A histidine on one of the target's helices is the landmark of this site, with side chains from three helices of the starting binder gathered around it. The target is a cupin type-2 domain-containing protein from Verticillium longisporum, and the binder is a 63-residue minibinder. All the structures and binding effects here come from computation, not experiment.

Target: MPLRGPVSVTAYKKSTAEIVQIGPMTGYIYEDGSHTDTRVGCATLEIPPGVKGPPMHWHRFHDELFFIVKGTVRFSTPEGDTDLQAGELMVVPPRAVHTFSNPSETEGAEFYMTATPGYYIDYFRMLGKITADRAKLTTAETEHLMALFGTYPPEVESEP

Starting binder: MLTPSEKFLLDNPELAKAEDEVEAKIDEVIEKGDVYEFSKPSVKDKGLKKFKDYLKKNGKIKD

That histidine is His144. The binder also covers the target's hydrophobic Leu148, Phe149, Phe61 and Tyr119, and meets its charged Arg39, Arg60, Asp122 and Glu141. Every mutation is in the binder and is made on the current lead, the best design so far.

## Trial 1: P4D and E19Q

Pro4, in binder helix 1, only grazes the target's Ala140, while Glu19, in helix 2, hydrogen-bonds to target His144 and rests against it and Ala147. For this binder, P4D with E19Q is predicted to help binding, and both are kept.

Asp4 and Gln19 make the same contacts as their predecessors. Elsewhere, binder Ile30 reaches target Arg60, and binder Leu15 leaves His144. These shifts do not explain the gain, and neither mutation can be credited alone.

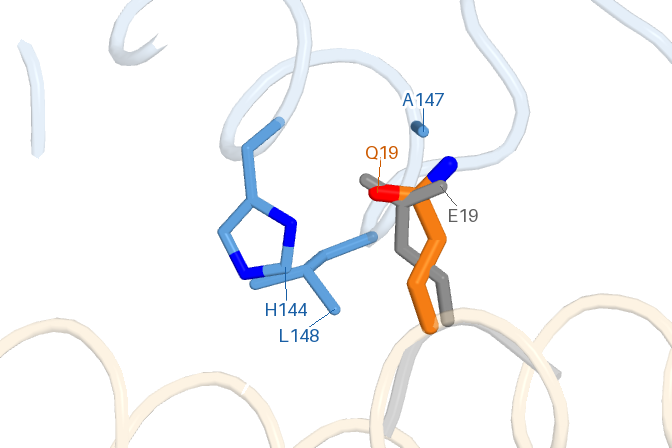
E19Q, with the old side chain in gray, the new one in orange, and target His144, Ala147 and Leu148 in blue. The close-ups each come from a single predicted structure, whose polar contacts are dashed; a bond that most other predictions lack is treated as absent in the text.

## Trial 2: D53N

Asp53, in binder helix 4, has no lasting contact with the target. The D53N variant's predicted binding roughly parallels that of the current lead, so it is set aside.

Asn53 finds no partner either, which suggests that this charge matters little. Binder Ile30 loses touch with target Arg60 at no evident cost.

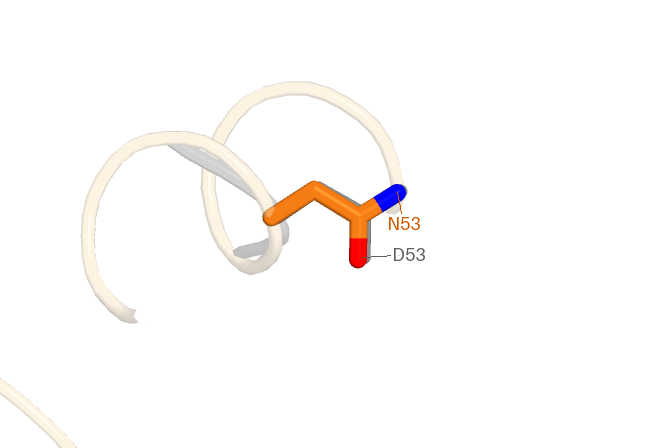
D53N, with no target residue near enough to draw.

## Trial 3: K32S, V35I and K44R

Binder Lys32, in helix 2, is off the interface, and Val35, in helix 3, leans on target Phe61. Lys44, in helix 4, forms a salt bridge with target Asp122 and lies against Phe149. Swap in K32S, V35I and K44R and the design ends up a stronger predicted binder, becoming the current lead.

Ser32 stays clear of the target, and Ile35 just brushes its Phe61 and Pro117. Arg44 keeps the salt bridge while spreading across target Tyr119, Leu148 and Phe149. Arginine's flat guanidinium group suits aromatic neighbors, a plausible source of the gain, though this trial does not isolate it.

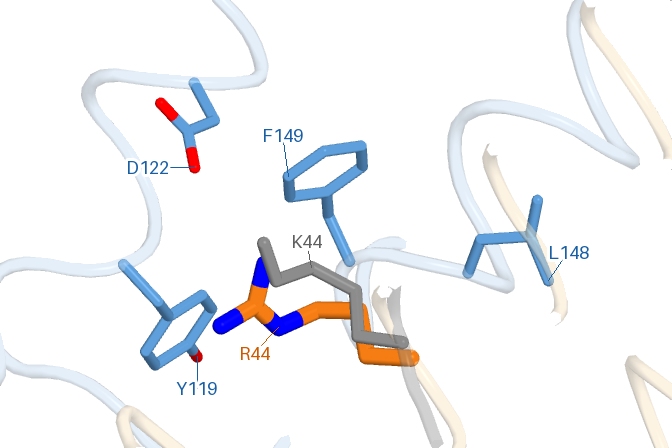
K44R beside target Tyr119, Asp122, Leu148 and Phe149.

## Trial 4: D53N

The same helix 4 mutation returns on the new lead, where Asp53 still sits away from the target. The short version for D53N: likely no change in predicted binding.

Asn53 again makes no lasting contact, and the lead keeps its aspartate.

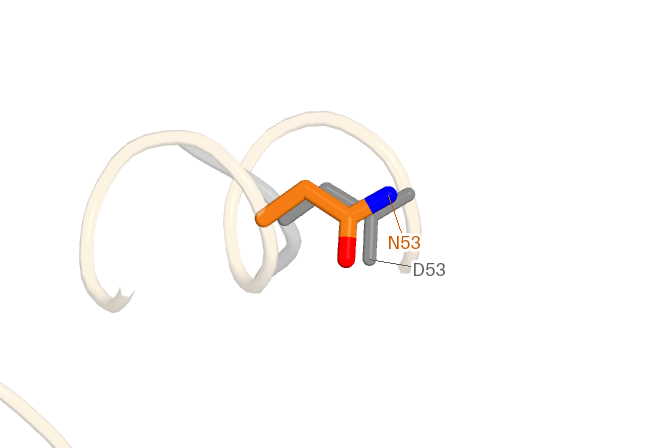
D53N, with no target residue within drawing range.

## Trial 5: F38D, G47R and L48F

Phe38, in binder helix 3, nestles against target Phe61 and Tyr119. In helix 4, Gly47 skims target Leu148, and Leu48 meets target Met126 and Phe149. Once F38D, G47R and L48F are introduced, the modelled interaction weakens sharply, and all are discarded.

Asp38 retains only a glancing contact with Tyr119, and Phe48 touches Phe149 but not Met126. Arg47 reaches Tyr119, Leu148 and Phe149 and hydrogen-bonds to the Leu148 backbone, while binder Arg44 leaves Phe149 and ends up near the target's like-charged Arg125. A carboxylate in an aromatic patch is probably costly, and displacing Arg44 may add to the damage.

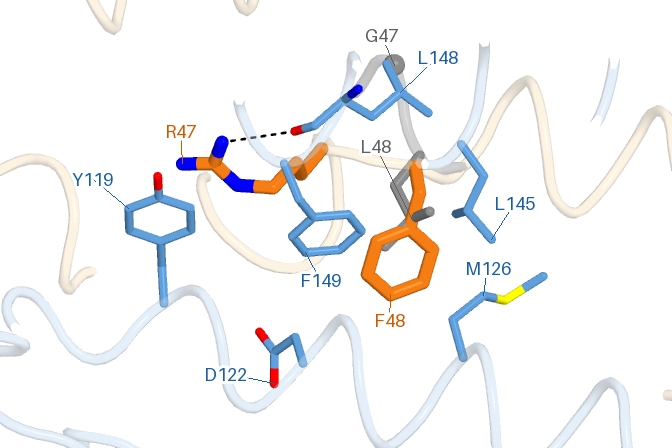
L48F and G47R among target Tyr119, Asp122, Met126, Leu145, Leu148 and Phe149.

## Trial 6: E31K

This mutation reverses the charge of Glu31, a binder helix 2 residue with no regular partner on the target. The computed outcome of E31K for engagement of the target is essentially no change, and the lead stands.

Lys31 also stays off the interface, presumably too far away for its charge to count.

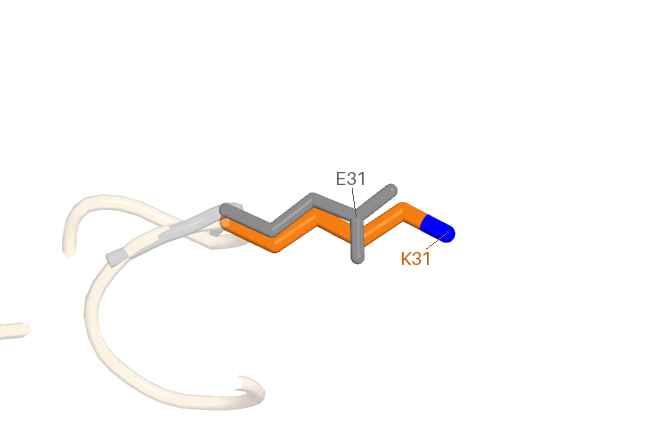
E31K, with no target residue close enough to show.

## Trial 7: F8R, Y36R and S39L

Phe8, in binder helix 1, covers target Ala140, Glu141 and His144. In helix 3, Tyr36 lies against target Arg39 and Pro117, while Ser39 touches target Thr38 and hydrogen-bonds to the Tyr119 backbone. For this binder, combining F8R, Y36R and S39L is predicted to hinder binding severely, so none is kept.

Arg8 merely grazes target Glu143 and Val156. Arg36 pairs with target Asp37 but sits near the positive Arg39, and Leu39 touches Asp37 and Thr38 without the serine's hydrogen bond. Binder Ser5 also loses its bond to target Glu143. Giving up both rings probably hurts, although the blame cannot be apportioned.

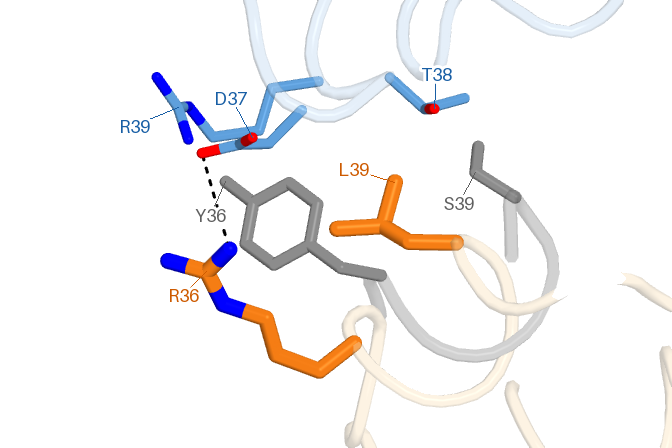
S39L and Y36R near target Asp37, Thr38 and Arg39, with the old binder superimposed on the new pose.

## Trial 8: F38L

Here binder Phe38, whose ring meets target Phe61 and Tyr119, changes on its own. The F38L variant's predicted binding underperforms the current lead, so the phenylalanine stays.

Leu38 holds on to Phe61 but loses Tyr119. Being hydrophobic is apparently not enough, and the position seems to need a broad side chain that spans both rings.

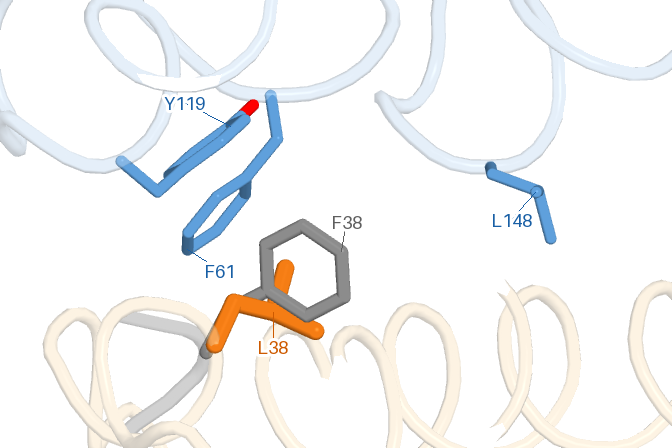
F38L beside target Phe61, Tyr119 and Leu148.

## Trial 9: E23N

Glu23, in binder helix 2, hydrogen-bonds to target Tyr152. Swap in E23N and the design ends up a weaker predicted binder, and is dropped.

Asn23 keeps the Tyr152 bond and even bonds to target Arg60 through both side chain and backbone, so the contacts do not account for the loss. Removing a negative charge near that arginine is one possible cause.

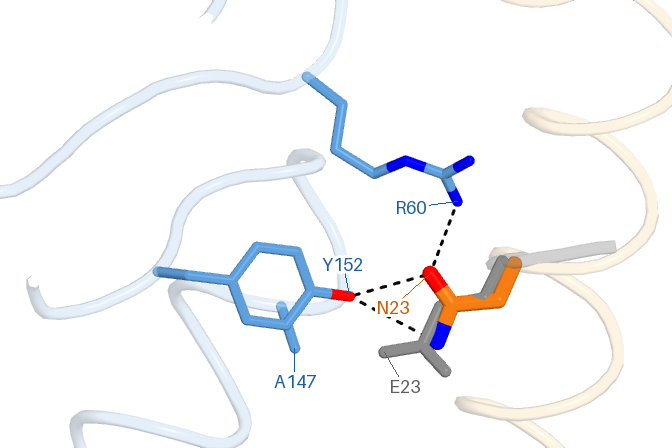
E23N with target Arg60, Ala147 and Tyr152.

## Trial 10: L9Y

Leu9, in binder helix 1, makes only faint contact with target His144. The short version for L9Y: worse binding is expected, and the leucine stays.

Tyr9 lies against His144 and hydrogen-bonds to it, but binder Gln19 no longer rests on that histidine. Binder Ser5 also loses target Glu143, and binder Phe51 loses target Leu137. The larger ring probably wins its place by unsettling an already crowded region.

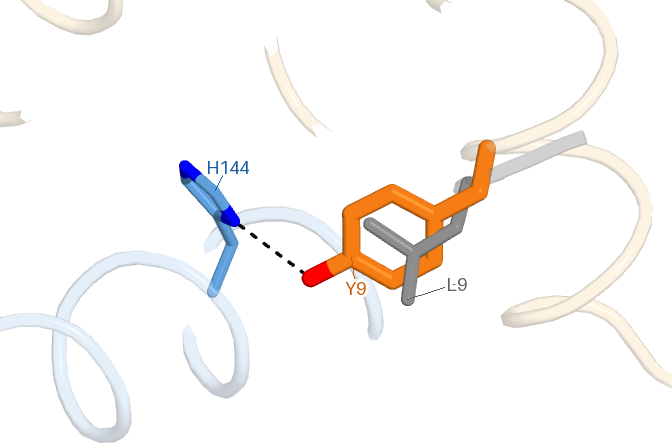
L9Y next to target His144.

## Trial 11: D45S

Asp45, in binder helix 4, sits close to another negative charge, the target's Asp122. Once D45S is introduced, the predicted interaction strengthens, and this variant becomes the current lead.

Ser45 has no lasting contact of its own, so relief of repulsion is the likeliest reason. The interface also shifts: binder Phe38 gains target Phe149 and Gly150, and binder Ser39 gains target Pro117. In exchange, binder Glu23 loses its bond to target Tyr152, while binder Ile26 and the salt-bridging Asp27 let go of target Arg60.

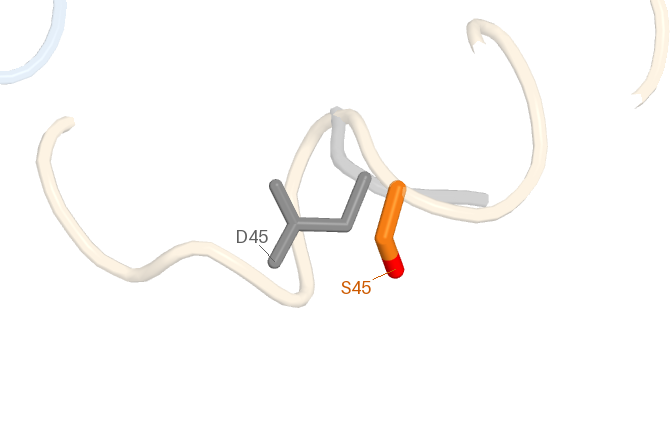
D45S, with no target residue near enough to appear.

## Trial 12: K60R

Lys60, in the binder's terminal loop, lies along target Glu141, forms a salt bridge with it and hydrogen-bonds to the backbone of target Lys136. The predicted outcome of K60R for engagement of the target is no real change, so the lysine remains.

Arg60 of the binder keeps only the salt bridge, which suggests that either positive side chain serves here.

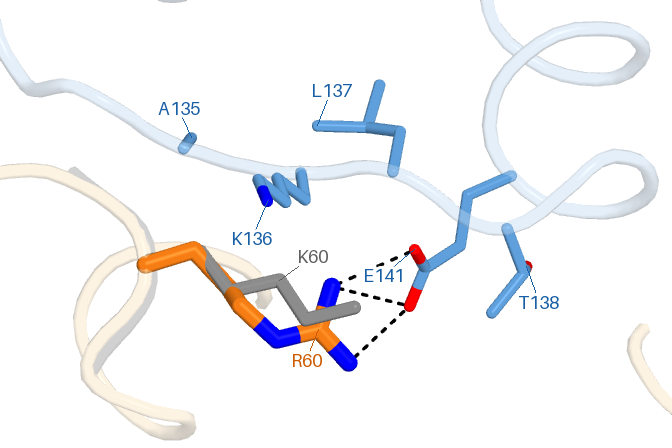
K60R beside target Lys136, Leu137, Thr138 and Glu141.

## Trial 13: Y36R

Binder Tyr36, resting on target Arg39 and Pro117, is now mutated alone. For this binder, Y36R hinders predicted binding and is not kept.

Arg36 forms a salt bridge with target Asp37, but loses Pro117 and lies against the like-charged Arg39. Binder Phe38 slips off target Phe149 and Gly150, while the helix 2 contacts lost in trial 11 return. Repulsion and poorer packing seem to outweigh the added salt bridges.

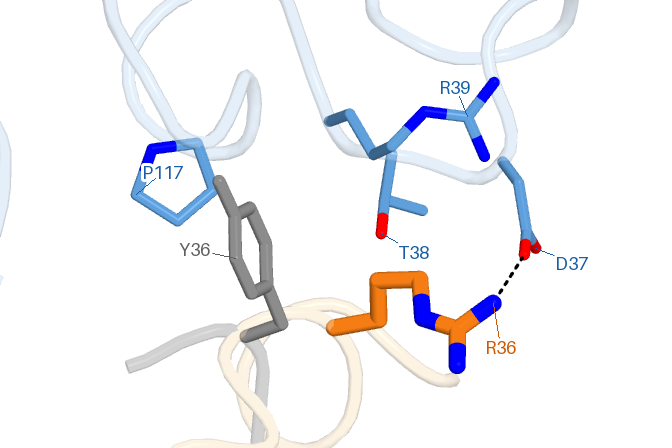
Y36R with target Asp37, Thr38, Arg39 and Pro117.

## Trial 14: D4E, I35V and R44K

Binder Asp4 grazes target Ala140, and binder Ile35 now sits on target Pro117. The lead's Arg44 lies across target Tyr119 and Phe149 and hydrogen-bonds to the Leu148 backbone. With D4E, I35V and R44K, predicted binding falls far short of the current lead, which is retained.

Glu4 remains peripheral, and Val35 moves to target Phe61. Lys44 still touches both aromatic rings, but trades the backbone bond for a salt bridge with target Asp122. Taken with trial 3, this points to Ile35, Arg44 or both as valuable, though D4E may contribute to the loss.

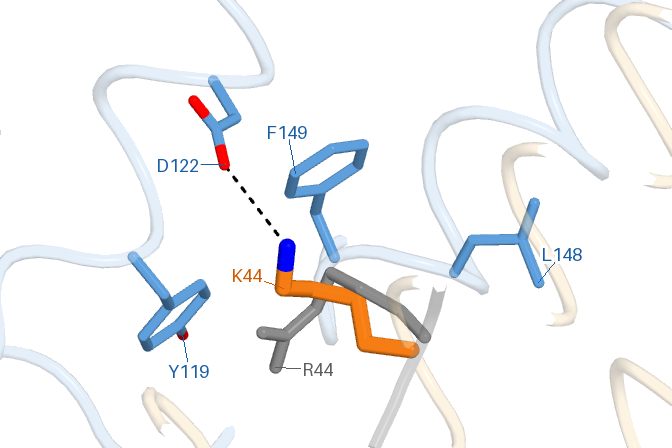
R44K among target Tyr119, Asp122, Leu148 and Phe149.

## Trial 15: F38V, R44L and F51I

Binder Phe38 spans target Phe61, Tyr119, Phe149 and Gly150, sharing Tyr119 and Phe149 with binder Arg44. Phe51, in helix 4, fits among target Leu137, Glu141, His144 and Leu145. Swap in F38V, R44L and F51I and the design ends up a much weaker predicted binder, leaving the lead unchanged.

Val38 reaches only Phe61, and Ile51 only His144 and Leu148 of the target. Leu44 keeps the aromatic contacts, but its side chain cannot hydrogen-bond. Small branched residues probably leave gaps where the rings were, consistent with F38L.

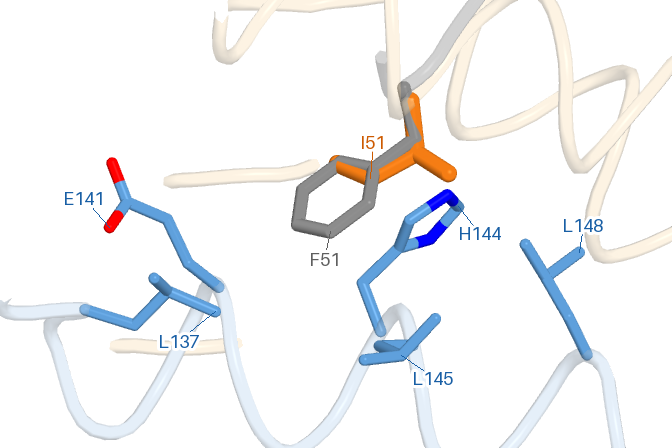
F51I with target Leu137, Glu141, His144, Leu145 and Leu148.

## Trial 16: S39M and F51T

Binder Ser39 hydrogen-bonds to the side chain and backbone of target Thr38, and tucks against Pro117 and Tyr119. Binder Phe51 occupies its niche beside target Leu137 and Leu145. The short version for S39M with F51T: far worse binding is expected, and neither is kept.

Met39 touches target Thr38, Arg39 and Pro117 without those hydrogen bonds. Thr51 bonds to target His144 but abandons the rest of the niche. Either loss could be responsible, and both may matter.

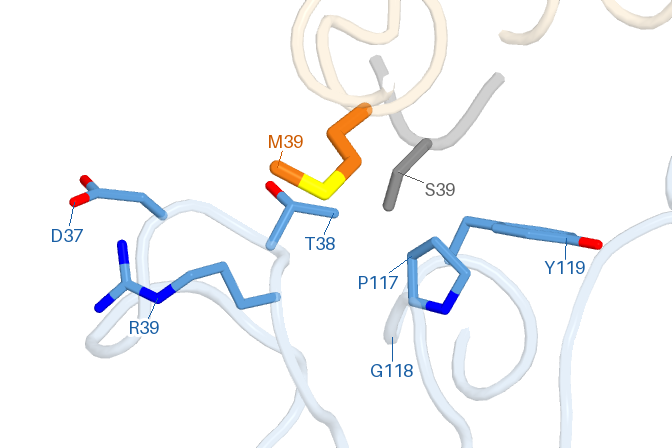
S39M near target Thr38, Arg39, Pro117 and Tyr119.

## Trial 17: L15F, V22L and L48M

In binder helix 2, Leu15 touches target His144 and Val22 touches target Leu148. Leu48, in helix 4, meets target Met126, Leu148 and Phe149. Once L15F, V22L and L48M are introduced, the computed interaction weakens, and the set is dropped.

Each new side chain keeps the old partners, and Met48 adds target Leu145. However, binder Gln19 and Phe51 lose target Ala147 and Leu137 respectively, and the backbone of binder Lys62 loses its bond to target Lys129. The longer side chains may nudge the surfaces out of register.

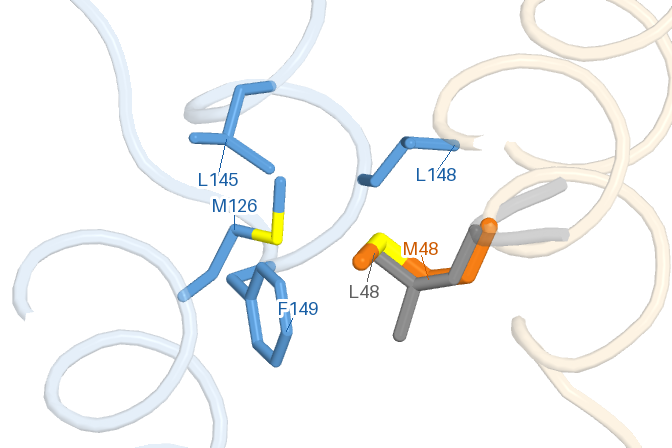
L48M among target Met126, Leu145, Leu148 and Phe149.

## The final design

The best design is the one from trial 11, carrying P4D, E19Q, K32S, V35I, K44R and D45S. It is predicted to bind far better than the starting binder, and its interface is modelled with confidence.

Final binder: MLTDSEKFLLDNPELAKAQDEVEAKIDEVIESGDIYEFSKPSVRSKGLKKFKDYLKKNGKIKD

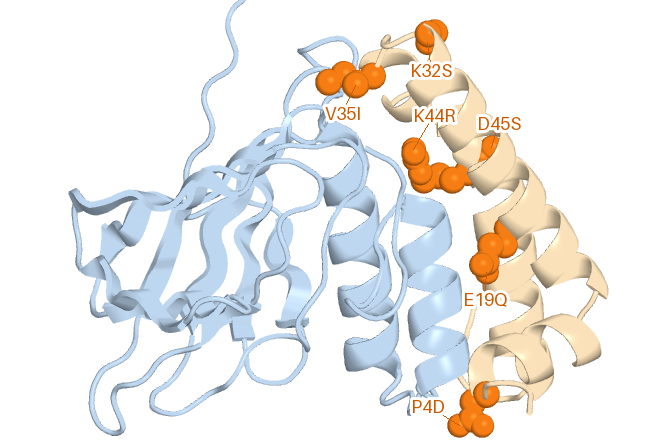
The final complex, with the target in pale blue, the binder in pale orange, and side chains that differ from the start as orange spheres.

## What this target wants

The predictions favor aromatic side chains at the binder's main contact points. Single mutations support Phe38, across target Phe61, Tyr119 and Phe149, and Tyr36, against target Arg39 and Pro117. Binder Phe8 and Phe51, around target His144, also look important, though they change only in combination.

With the same caveat, the predictions favor arginine at binder position 44 over the aromatic patch, isoleucine at 35, a small hydrogen-bonding serine at 39 and glutamine at 19. Position 45 does better with neutral serine than with aspartate near target Asp122. Position 23 prefers glutamate to asparagine, while 60 accepts lysine or arginine opposite target Glu141. Positions 31 and 53 seem indifferent to the changes tried.

The predictions argue against shrinking the aromatic anchors, placing like charges beside target Arg39 or Asp122, and adding bulk around target His144. An extra hydrogen bond or salt bridge is no guarantee of better predicted binding, especially when it costs packing elsewhere.